The target is a pyridoxamine 5'-phosphate oxidase family protein from Rhodococcus: MTMTAQDPAFSLADCIRLLRSVSVGRVVFTENALPALRPVTFAAVAGEVVIPADGVWSERFDGEFLAFEADGIDLSARNGWSVVVMGRATHLSFSDSVARFHDRTTVPWSIPSGTCHLVIDMEQVTGRRVTLMAVDVE

The starting design is a helical minibinder of 71 residues: MTEKEIAEESLKRVIEIIKEHGGDQEKILEKIYDDDFLTNFVELLIKLYELKSVREGFAYLVNEAKKILNA

Predicted structure:
């Protein structure tokens, strides 16, 4: 699988910096043969998107190829950015999560007992500028 | 800078990071992520060697630096 470099709007370094500037994004997946989307807390850590999750949800996606999107929008300027990450997802059990992320500088949240993680490998990373149409207020 | 000069500077920086953080692999990777010069070089490596992912690109660079340290 080839990582695409055909979207020159943002370099990989730019995309990683943008992803590290926010903590909320959304996972895109298929549910009952329909597209679905779930907002999640996340962190971009060493080439992965790390998402705290309950075990049932994260186990469901183990081995699946998923999309993840995060964005930052300046509402007054009506512009911003969007970064999409696509890659294979891995379920991390609570014990694996603790072993991997208990270093308190690795993820910005505590890991309560039973917390699992869904991890999406950064196989494809694409960043775009976003320009939003002005809307009439009130 | 030529491609050779970029590669040499990149390896020099990674060697210094490895020496500072010893065997702490995750800390090494995080320091590399913080360096735009290294991340730009990793993007080039991913393209050149058709690597699977960003993490594979960083691992490639770290392994090349370790070969130099062990030579």
């Amino acid at each position: 699988m080839t990582m695409t470099a055909q979207d020159p709007a943002f370099s990989l370094a730019d995309c990683i910096r943008l992803l590290r500037s926010v903590s909320v994004g959304r996972v895109v997946f298929t549910e009952n043969a329909l597209p679905a989307l779930r907002p999640v807390t996340f962190a971009a850590v060493a080439g992965e998107v790390v998402i705290p999750a309950d075990g049932v949800w994260s186990e469901r996606f183990d081995g699946e190829f998923l999309a993840f999107e995060a964005d930052g929008i300046d509402l007054s300027a009506r512009n911003g950015w969007s970064v999409v990450v696509m890659g294979r997802a891995t379920h991390l059990s609570f014990s694996d999560s603790v072993a991997r992320f208990h270093d308190r500088t690795t993820v910005p949240w505590s890991i309560p007992s039973g917390t699992c993680h869904l991890v999406i490998d950064m196989e494809q990373v694409t960043g775009r500028r976003v320009t939003l149409m002005a809307v009439d207020v009130e | 800078m030529t491609e050779k000069e970029i590669a040499e500077e990149s390896l020099k920086r990674v060697i210094e990071i490895i020496k500072e953080h010893g065997g702490d692999q995750e800390k090494i990777l995080e320091k590399i992520y913080d360096d735009d010069f290294l991340t730009n070089f990793v993007e080039l490596l991913i393209k050149l060697y058709e690597l699977k992912s960003v993490r594979e690109g960083f691992a490639y660079l770290v392994n090349e630096a370790k070969k130099i340290l062990n030579a």

The site on the target includes a helix carrying L12, A13, I16, R17 and R20, a stretch of strand and loop from A44 to E48, and another around D121, M122 and E123. Nothing here is measured: the complexes are predicted, and effects on binding are estimated by scoring their interfaces. Each mutant is made from the current lead, the best design so far, and compared with it. All substitutions are in the binder.

## Mutant 1: L29V+S53H

Q: Binder L29, in helix 2, grazes target A46, and the loop residue S53 rests against target E123. What does L29V+S53H do?

A: Predicted binding is weaker, and the starting design stays the current lead. The model finds no reliable pose, and the effects of the two substitutions cannot be separated.

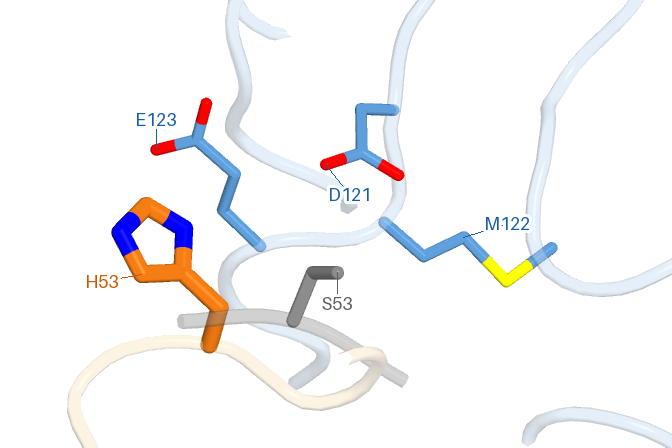
S53H beside target D121, M122 and E123, with the old side chain gray, the new one orange and the target's residues blue. Only one of the repeated predictions is pictured each time, with dashes for its possible hydrogen bonds; a bond that most other predictions lack is treated as absent in the text.

## Mutant 2: D36Y+V54W

Q: Binder D36, in helix 3, touches target A13 and forms a salt bridge with R17. V54, in helix 4, sits among target M3, L12, G47 and M122, sharing a backbone hydrogen bond with M122. How does D36Y+V54W fare?

A: Predicted affinity falls sharply, with no dependable pose to inspect. Tyrosine cannot keep the salt bridge and tryptophan may overfill the valine's space, so either could be responsible.

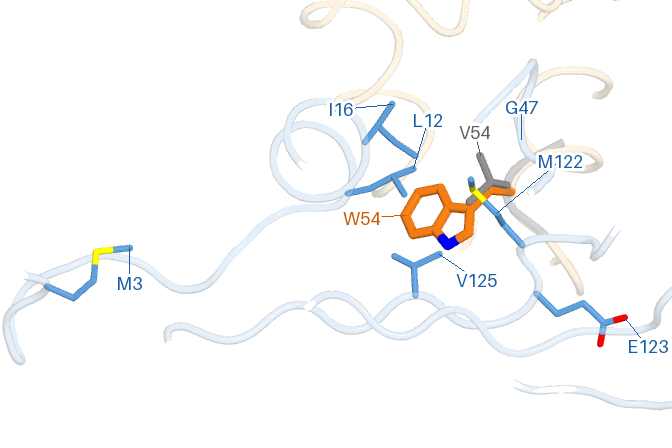
V54W with target M3, L12, I16, G47, M122, E123 and V125.

## Mutant 3: I46S

Q: Binder I46, in helix 3, lies against target M3. What follows from I46S?

A: The mutant is less likely to bind, by the model, and its placement is uncertain. A small polar serine probably gives up nonpolar packing, against the target or within the binder.

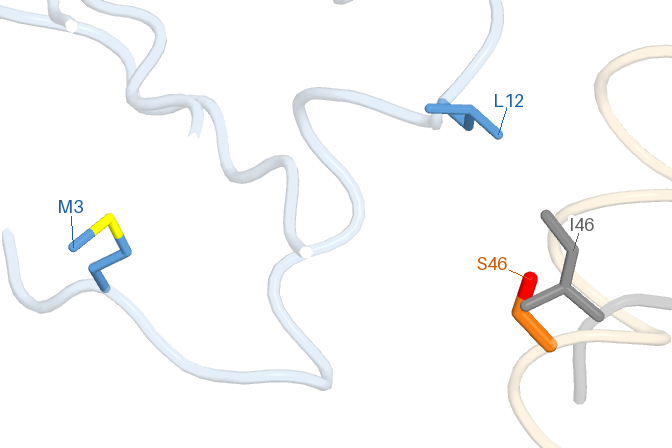
I46S near target M3 and L12.

## Mutant 4: K52I

Q: In the binder's loop, K52 leans on target E123. What happens with K52I?

A: Predicted binding is much weaker. No trustworthy pose shows why, though a flexible, positive lysine plausibly suits an acidic neighbor better than a branched hydrocarbon does.

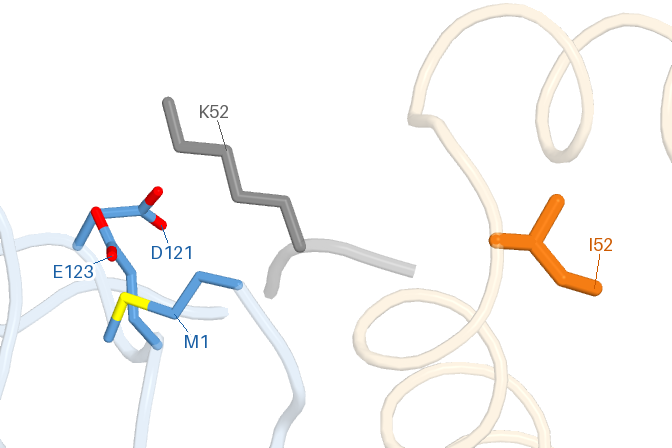
K52I laid onto the earlier design's pose, with target M1, D121 and E123.

## Mutant 5: E26D+E43D

Q: Binder E26, in helix 2, just reaches target A46. E43, in helix 3, contacts target L12 and hydrogen-bonds to its backbone. What comes of shortening both with E26D+E43D?

A: Predicted affinity is about the same, and the pair is not kept. D43 still touches target L12 but loses the hydrogen bond, while D26 forms a salt bridge with target R104. Binder R55 trades its hydrogen bond to target A46 for a salt bridge with D121. Gains and losses may cancel.

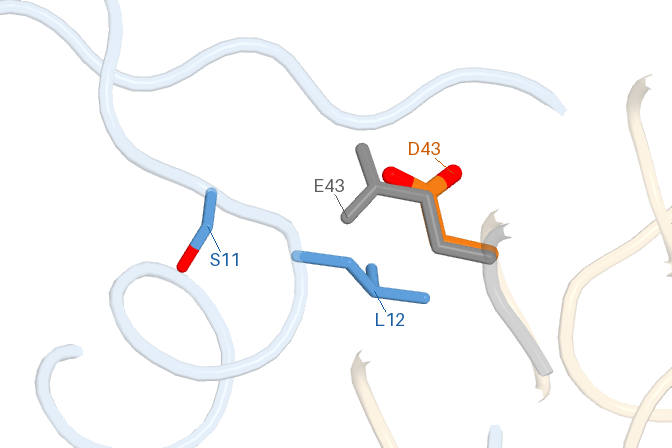
E43D beside target S11 and L12.

## Mutant 6: Y33M

Q: Binder Y33, in helix 2, covers target I16, A46 and G47 and hydrogen-bonds to the A46 backbone. How does Y33M compare?

A: Predicted affinity rises greatly, and this mutant becomes the current lead. M33 lies across target I16, R20, A44, V45 and A46. Binder E30 now presses against target V45 and A46, and binder E26 pairs with target R100. Flexible methionine seems to fit this largely nonpolar patch better than a rigid ring, letting helix 2 settle in despite the lost hydrogen bond.

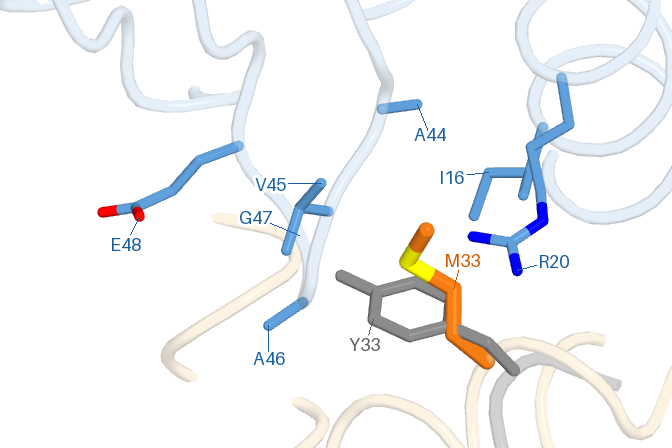
Y33M with target I16, R20 and A44 through E48.

## Mutant 7: S53W

Q: In the current lead, binder S53 touches target E123 and hydrogen-bonds to D121. What is the effect of S53W?

A: By the model, the mutant is far less likely to bind. W53 still meets target E123 but has no bond to D121, and binder E30 and M33 lose touch with target A46 and R20 respectively. Although binder F58 gains contact with target I16, the bulky ring probably disturbs the seating of helix 2.

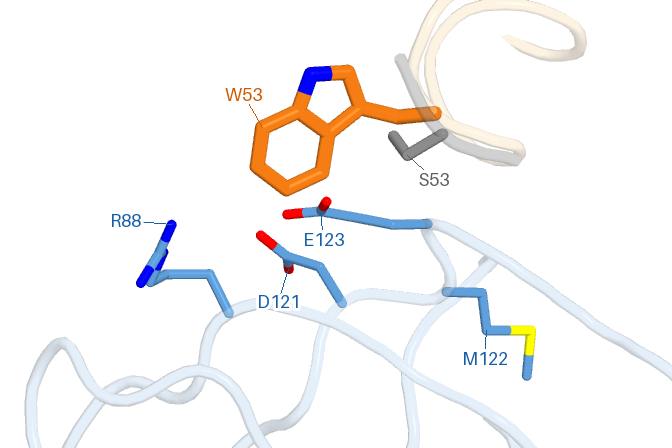
S53W near target R88, D121, M122 and E123.

## Mutant 8: V54I

Q: Binder V54 nestles against target L12 and M122, bonded backbone to backbone with M122. What does the extra carbon of V54I do?

A: It makes predicted binding much weaker. I54 keeps the same partners and the hydrogen bond, so the contacts do not explain the drop. The space may simply be too tight for anything larger than valine.

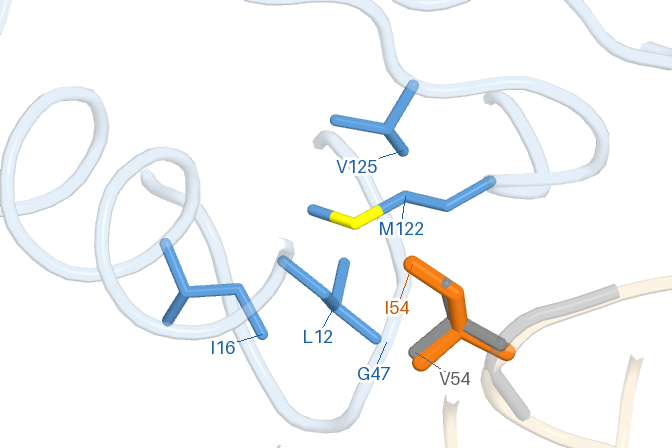
V54I with target L12, I16, G47, M122 and V125.

## Mutant 9: T39L

Q: Binder T39, in helix 3, meets target L12 and A13. How does T39L fare?

A: Predicted binding is stronger, and T39L joins Y33M in the current lead. L39 contacts target A13 and I16, while binder S53 loses its hydrogen bond to target D121. A longer, fully nonpolar side chain likely matches this hydrophobic face of the target helix better than threonine.

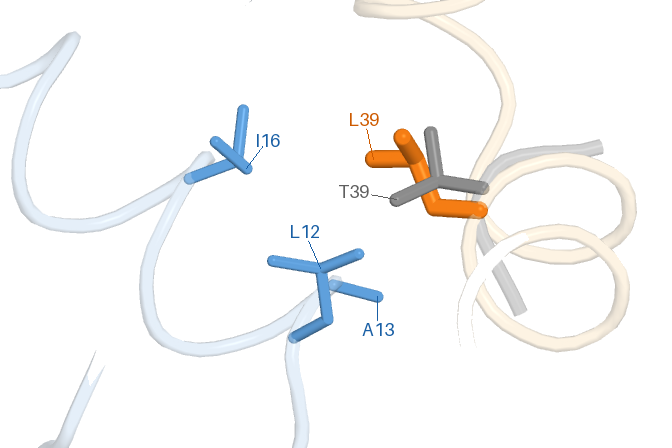
T39L beside target L12, A13 and I16.

## Mutant 10: E43R

Q: Binder E43 lies against target L12 and hydrogen-bonds to its backbone. What if E43R reverses the charge?

A: Predicted affinity falls steeply. R43 keeps the L12 contact without the hydrogen bond. D43 also lacked that bond, at no net cost in E26D+E43D, so charge or size is the likelier cause. Backbone NH groups near the start of a helix generally favor an acidic partner.

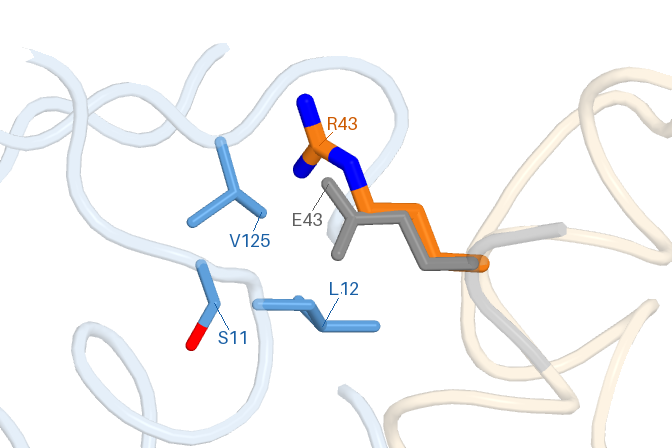
E43R with target S11, L12 and V125.

## Mutant 11: D34Q

Q: Binder D34, in helix 2, makes a salt bridge with target R20. What does the neutral replacement D34Q do?

A: Predicted binding is essentially unchanged, and the current lead keeps D34. Q34 only brushes target R20, and binder E30 loses contact with target V45. The bridge may be dispensable because E30 also pairs with R20.

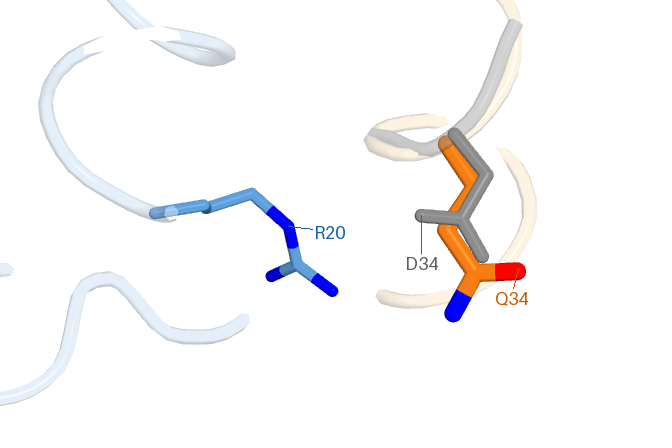
D34Q beside target R20.

## Mutant 12: L39Y

Q: Binder L39 rests on target A13 and I16. What happens with L39Y?

A: The model rates this mutant far less likely to bind. Y39 touches target L12, A13 and I16 and hydrogen-bonds to R20, which also picks up binder M33 and D36. However, binder E30 and E26 lose their salt bridges to target R20 and R100. The large polar ring appears to rearrange the bonds around R20 at the expense of helix 2.

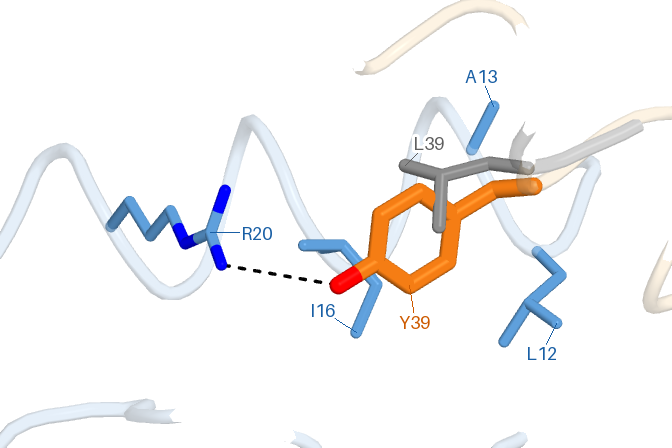
L39Y with target L12, A13, I16 and R20.

## Mutant 13: S53R

Q: Binder S53 sits against target E123. How does S53R compare?

A: Predicted binding is far weaker. R53 forms a salt bridge with target D121, but the pose shifts, and binder E30 loses its hold on target R20, V45 and the A46 backbone. As with tryptophan, making room for a large residue here seems to cost contacts elsewhere.

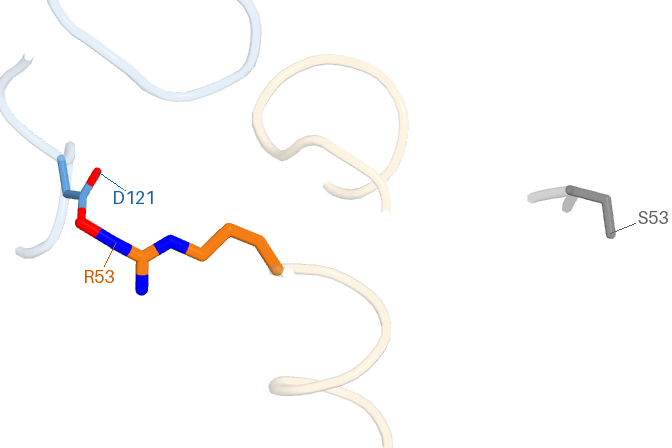
S53R and target D121, with the old binder laid onto the new pose.

## Mutant 14: F58Y

Q: Binder F58, in helix 4, contacts target A46. What comes of adding a hydroxyl with F58Y?

A: There is a large fall in predicted affinity. Y58 still touches target A46, but binder E26 parts from target R100, and binder E30 from target R20 and V45. The hydroxyl may be hard to accommodate in this nonpolar spot without nudging helix 2.

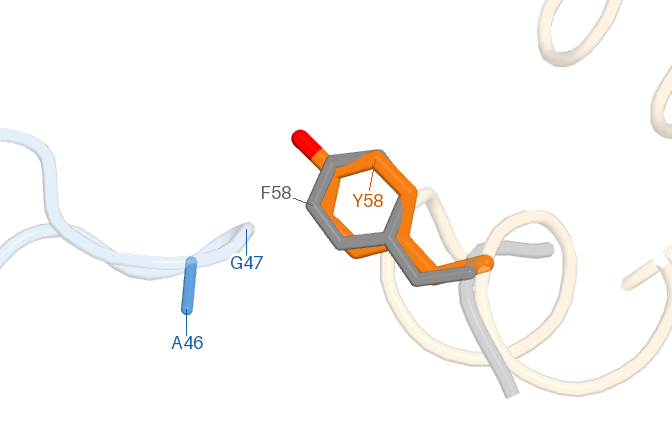
F58Y near target A46 and G47.

## Mutant 15: V42W

Q: Binder V42, in helix 3, makes only glancing contact with target L12. What does V42W do?

A: Binding becomes much less likely, by the model. W42 makes fuller contact with target L12, but binder M33 comes away from target R20, A44 and V45. The ring may act as a wedge between the proteins.

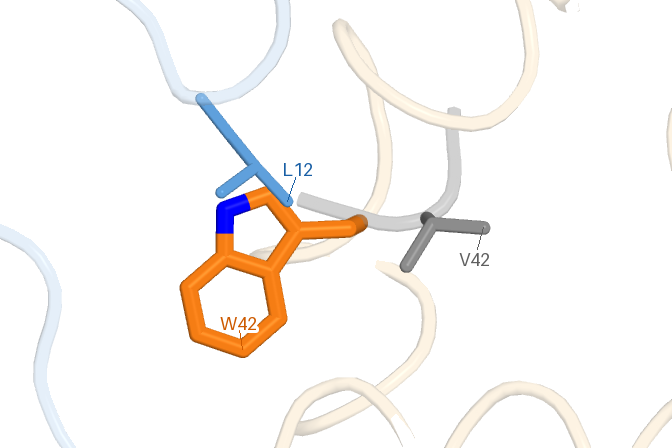
V42W beside target L12.

## Mutant 16: E43W+S53A

Q: Binder E43 touches target L12 and bonds to its backbone, while binder S53 adjoins target E123. What is the result of E43W+S53A?

A: Predicted affinity drops heavily, and the model cannot place the binder with confidence. Losing the acid at binder position 43 is a plausible cause, given E43R, but alanine also removes the serine hydroxyl, and neither substitution is tested alone.

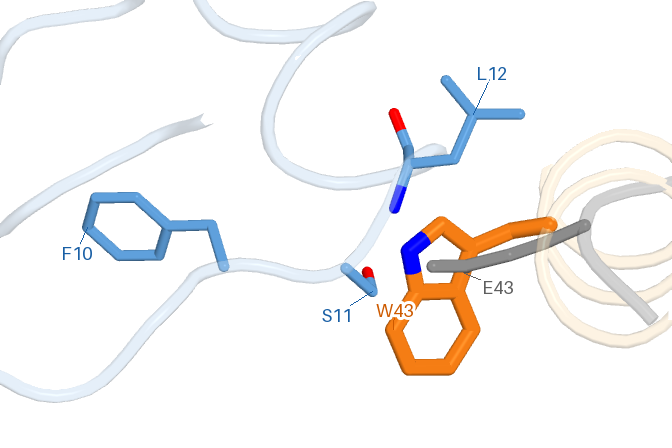
E43W laid onto the earlier design's pose, with target F10, S11 and L12.

## Mutant 17: L39I

Q: Binder L39 contacts target A13 and I16. Does moving its branch point with L39I matter?

A: Predicted affinity holds roughly level, and the current lead keeps leucine. I39 touches target L12 as well as A13 and I16, which suggests that this patch accepts either shape of medium-sized aliphatic side chain.

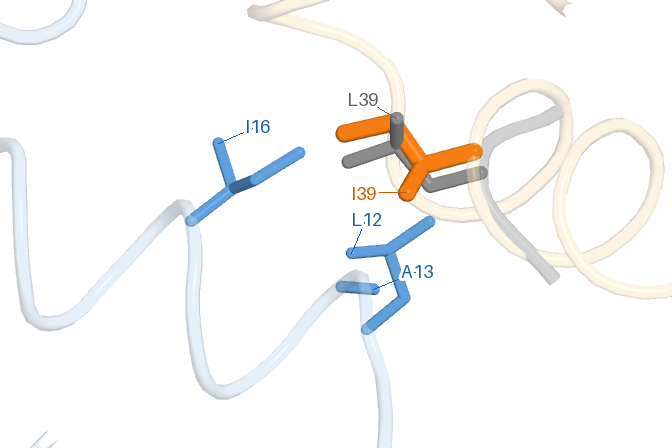
L39I with target L12, A13 and I16.

## Mutant 18: L48K+F58M

Q: Binder L48, in helix 3, has no consistent contact with the target, and binder F58 lies against target A46. How does L48K+F58M fare?

A: The mutant is more likely to bind, by the model, and becomes the current lead. M58 keeps the contact with target A46, while K48 still has no regular partner. Binder M33 gains target G47, and binder S53 regains its hydrogen bond to target D121. Methionine may fit more easily than a ring, and lysine may help by offsetting the binder's negative charge, but neither can be credited alone.

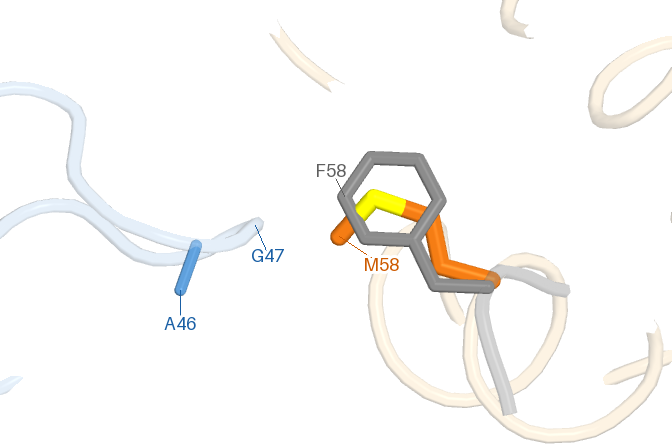
F58M near target A46 and G47.

## What the target wants

The best design overall is Y33M+T39L+L48K+F58M, with predicted binding far stronger than that of the start: MTEKEIAEESLKRVIEIIKEHGGDQEKILEKIMDDDFLLNFVELLIKKYELKSVREGMAYLVNEAKKILNA

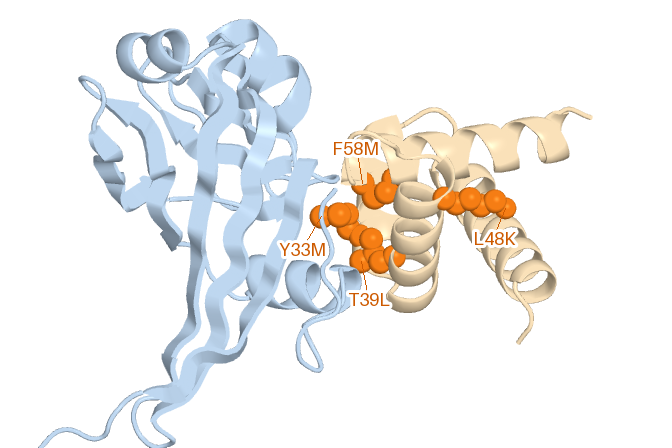
The whole final complex, with the target pale blue, the binder pale orange and the side chains that differ from the start as orange spheres.

The predictions favor a center of medium-sized nonpolar side chains. On the binder, that means methionine at 33 over target I16, R20, A46 and G47, leucine or isoleucine at 39 against target A13 and I16, and valine at 54 against target L12 and M122, with a backbone hydrogen bond to M122. Methionine at 58, beside target A46, is favored at least in combination with binder K48.

Around this center, the predictions favor polar binder residues: E26 and E30 paired with target R100 and R20, an acid at 43 beside target L12, and K52 and a small S53 by target E123 and D121. Binder K27, D36 and R55 add modelled salt bridges to target D103, R17 and E48, though none is tested alone, and the bridge from binder D34 appears optional.

The predictions argue against tyrosine at binder positions 33, 39 and 58, tryptophan at 42, arginine at 43, large residues at 53 and even slight enlargement at 54, as well as I46S and K52I. A new local contact tends not to raise predicted affinity when it comes at the cost of those made by binder E30 and M33.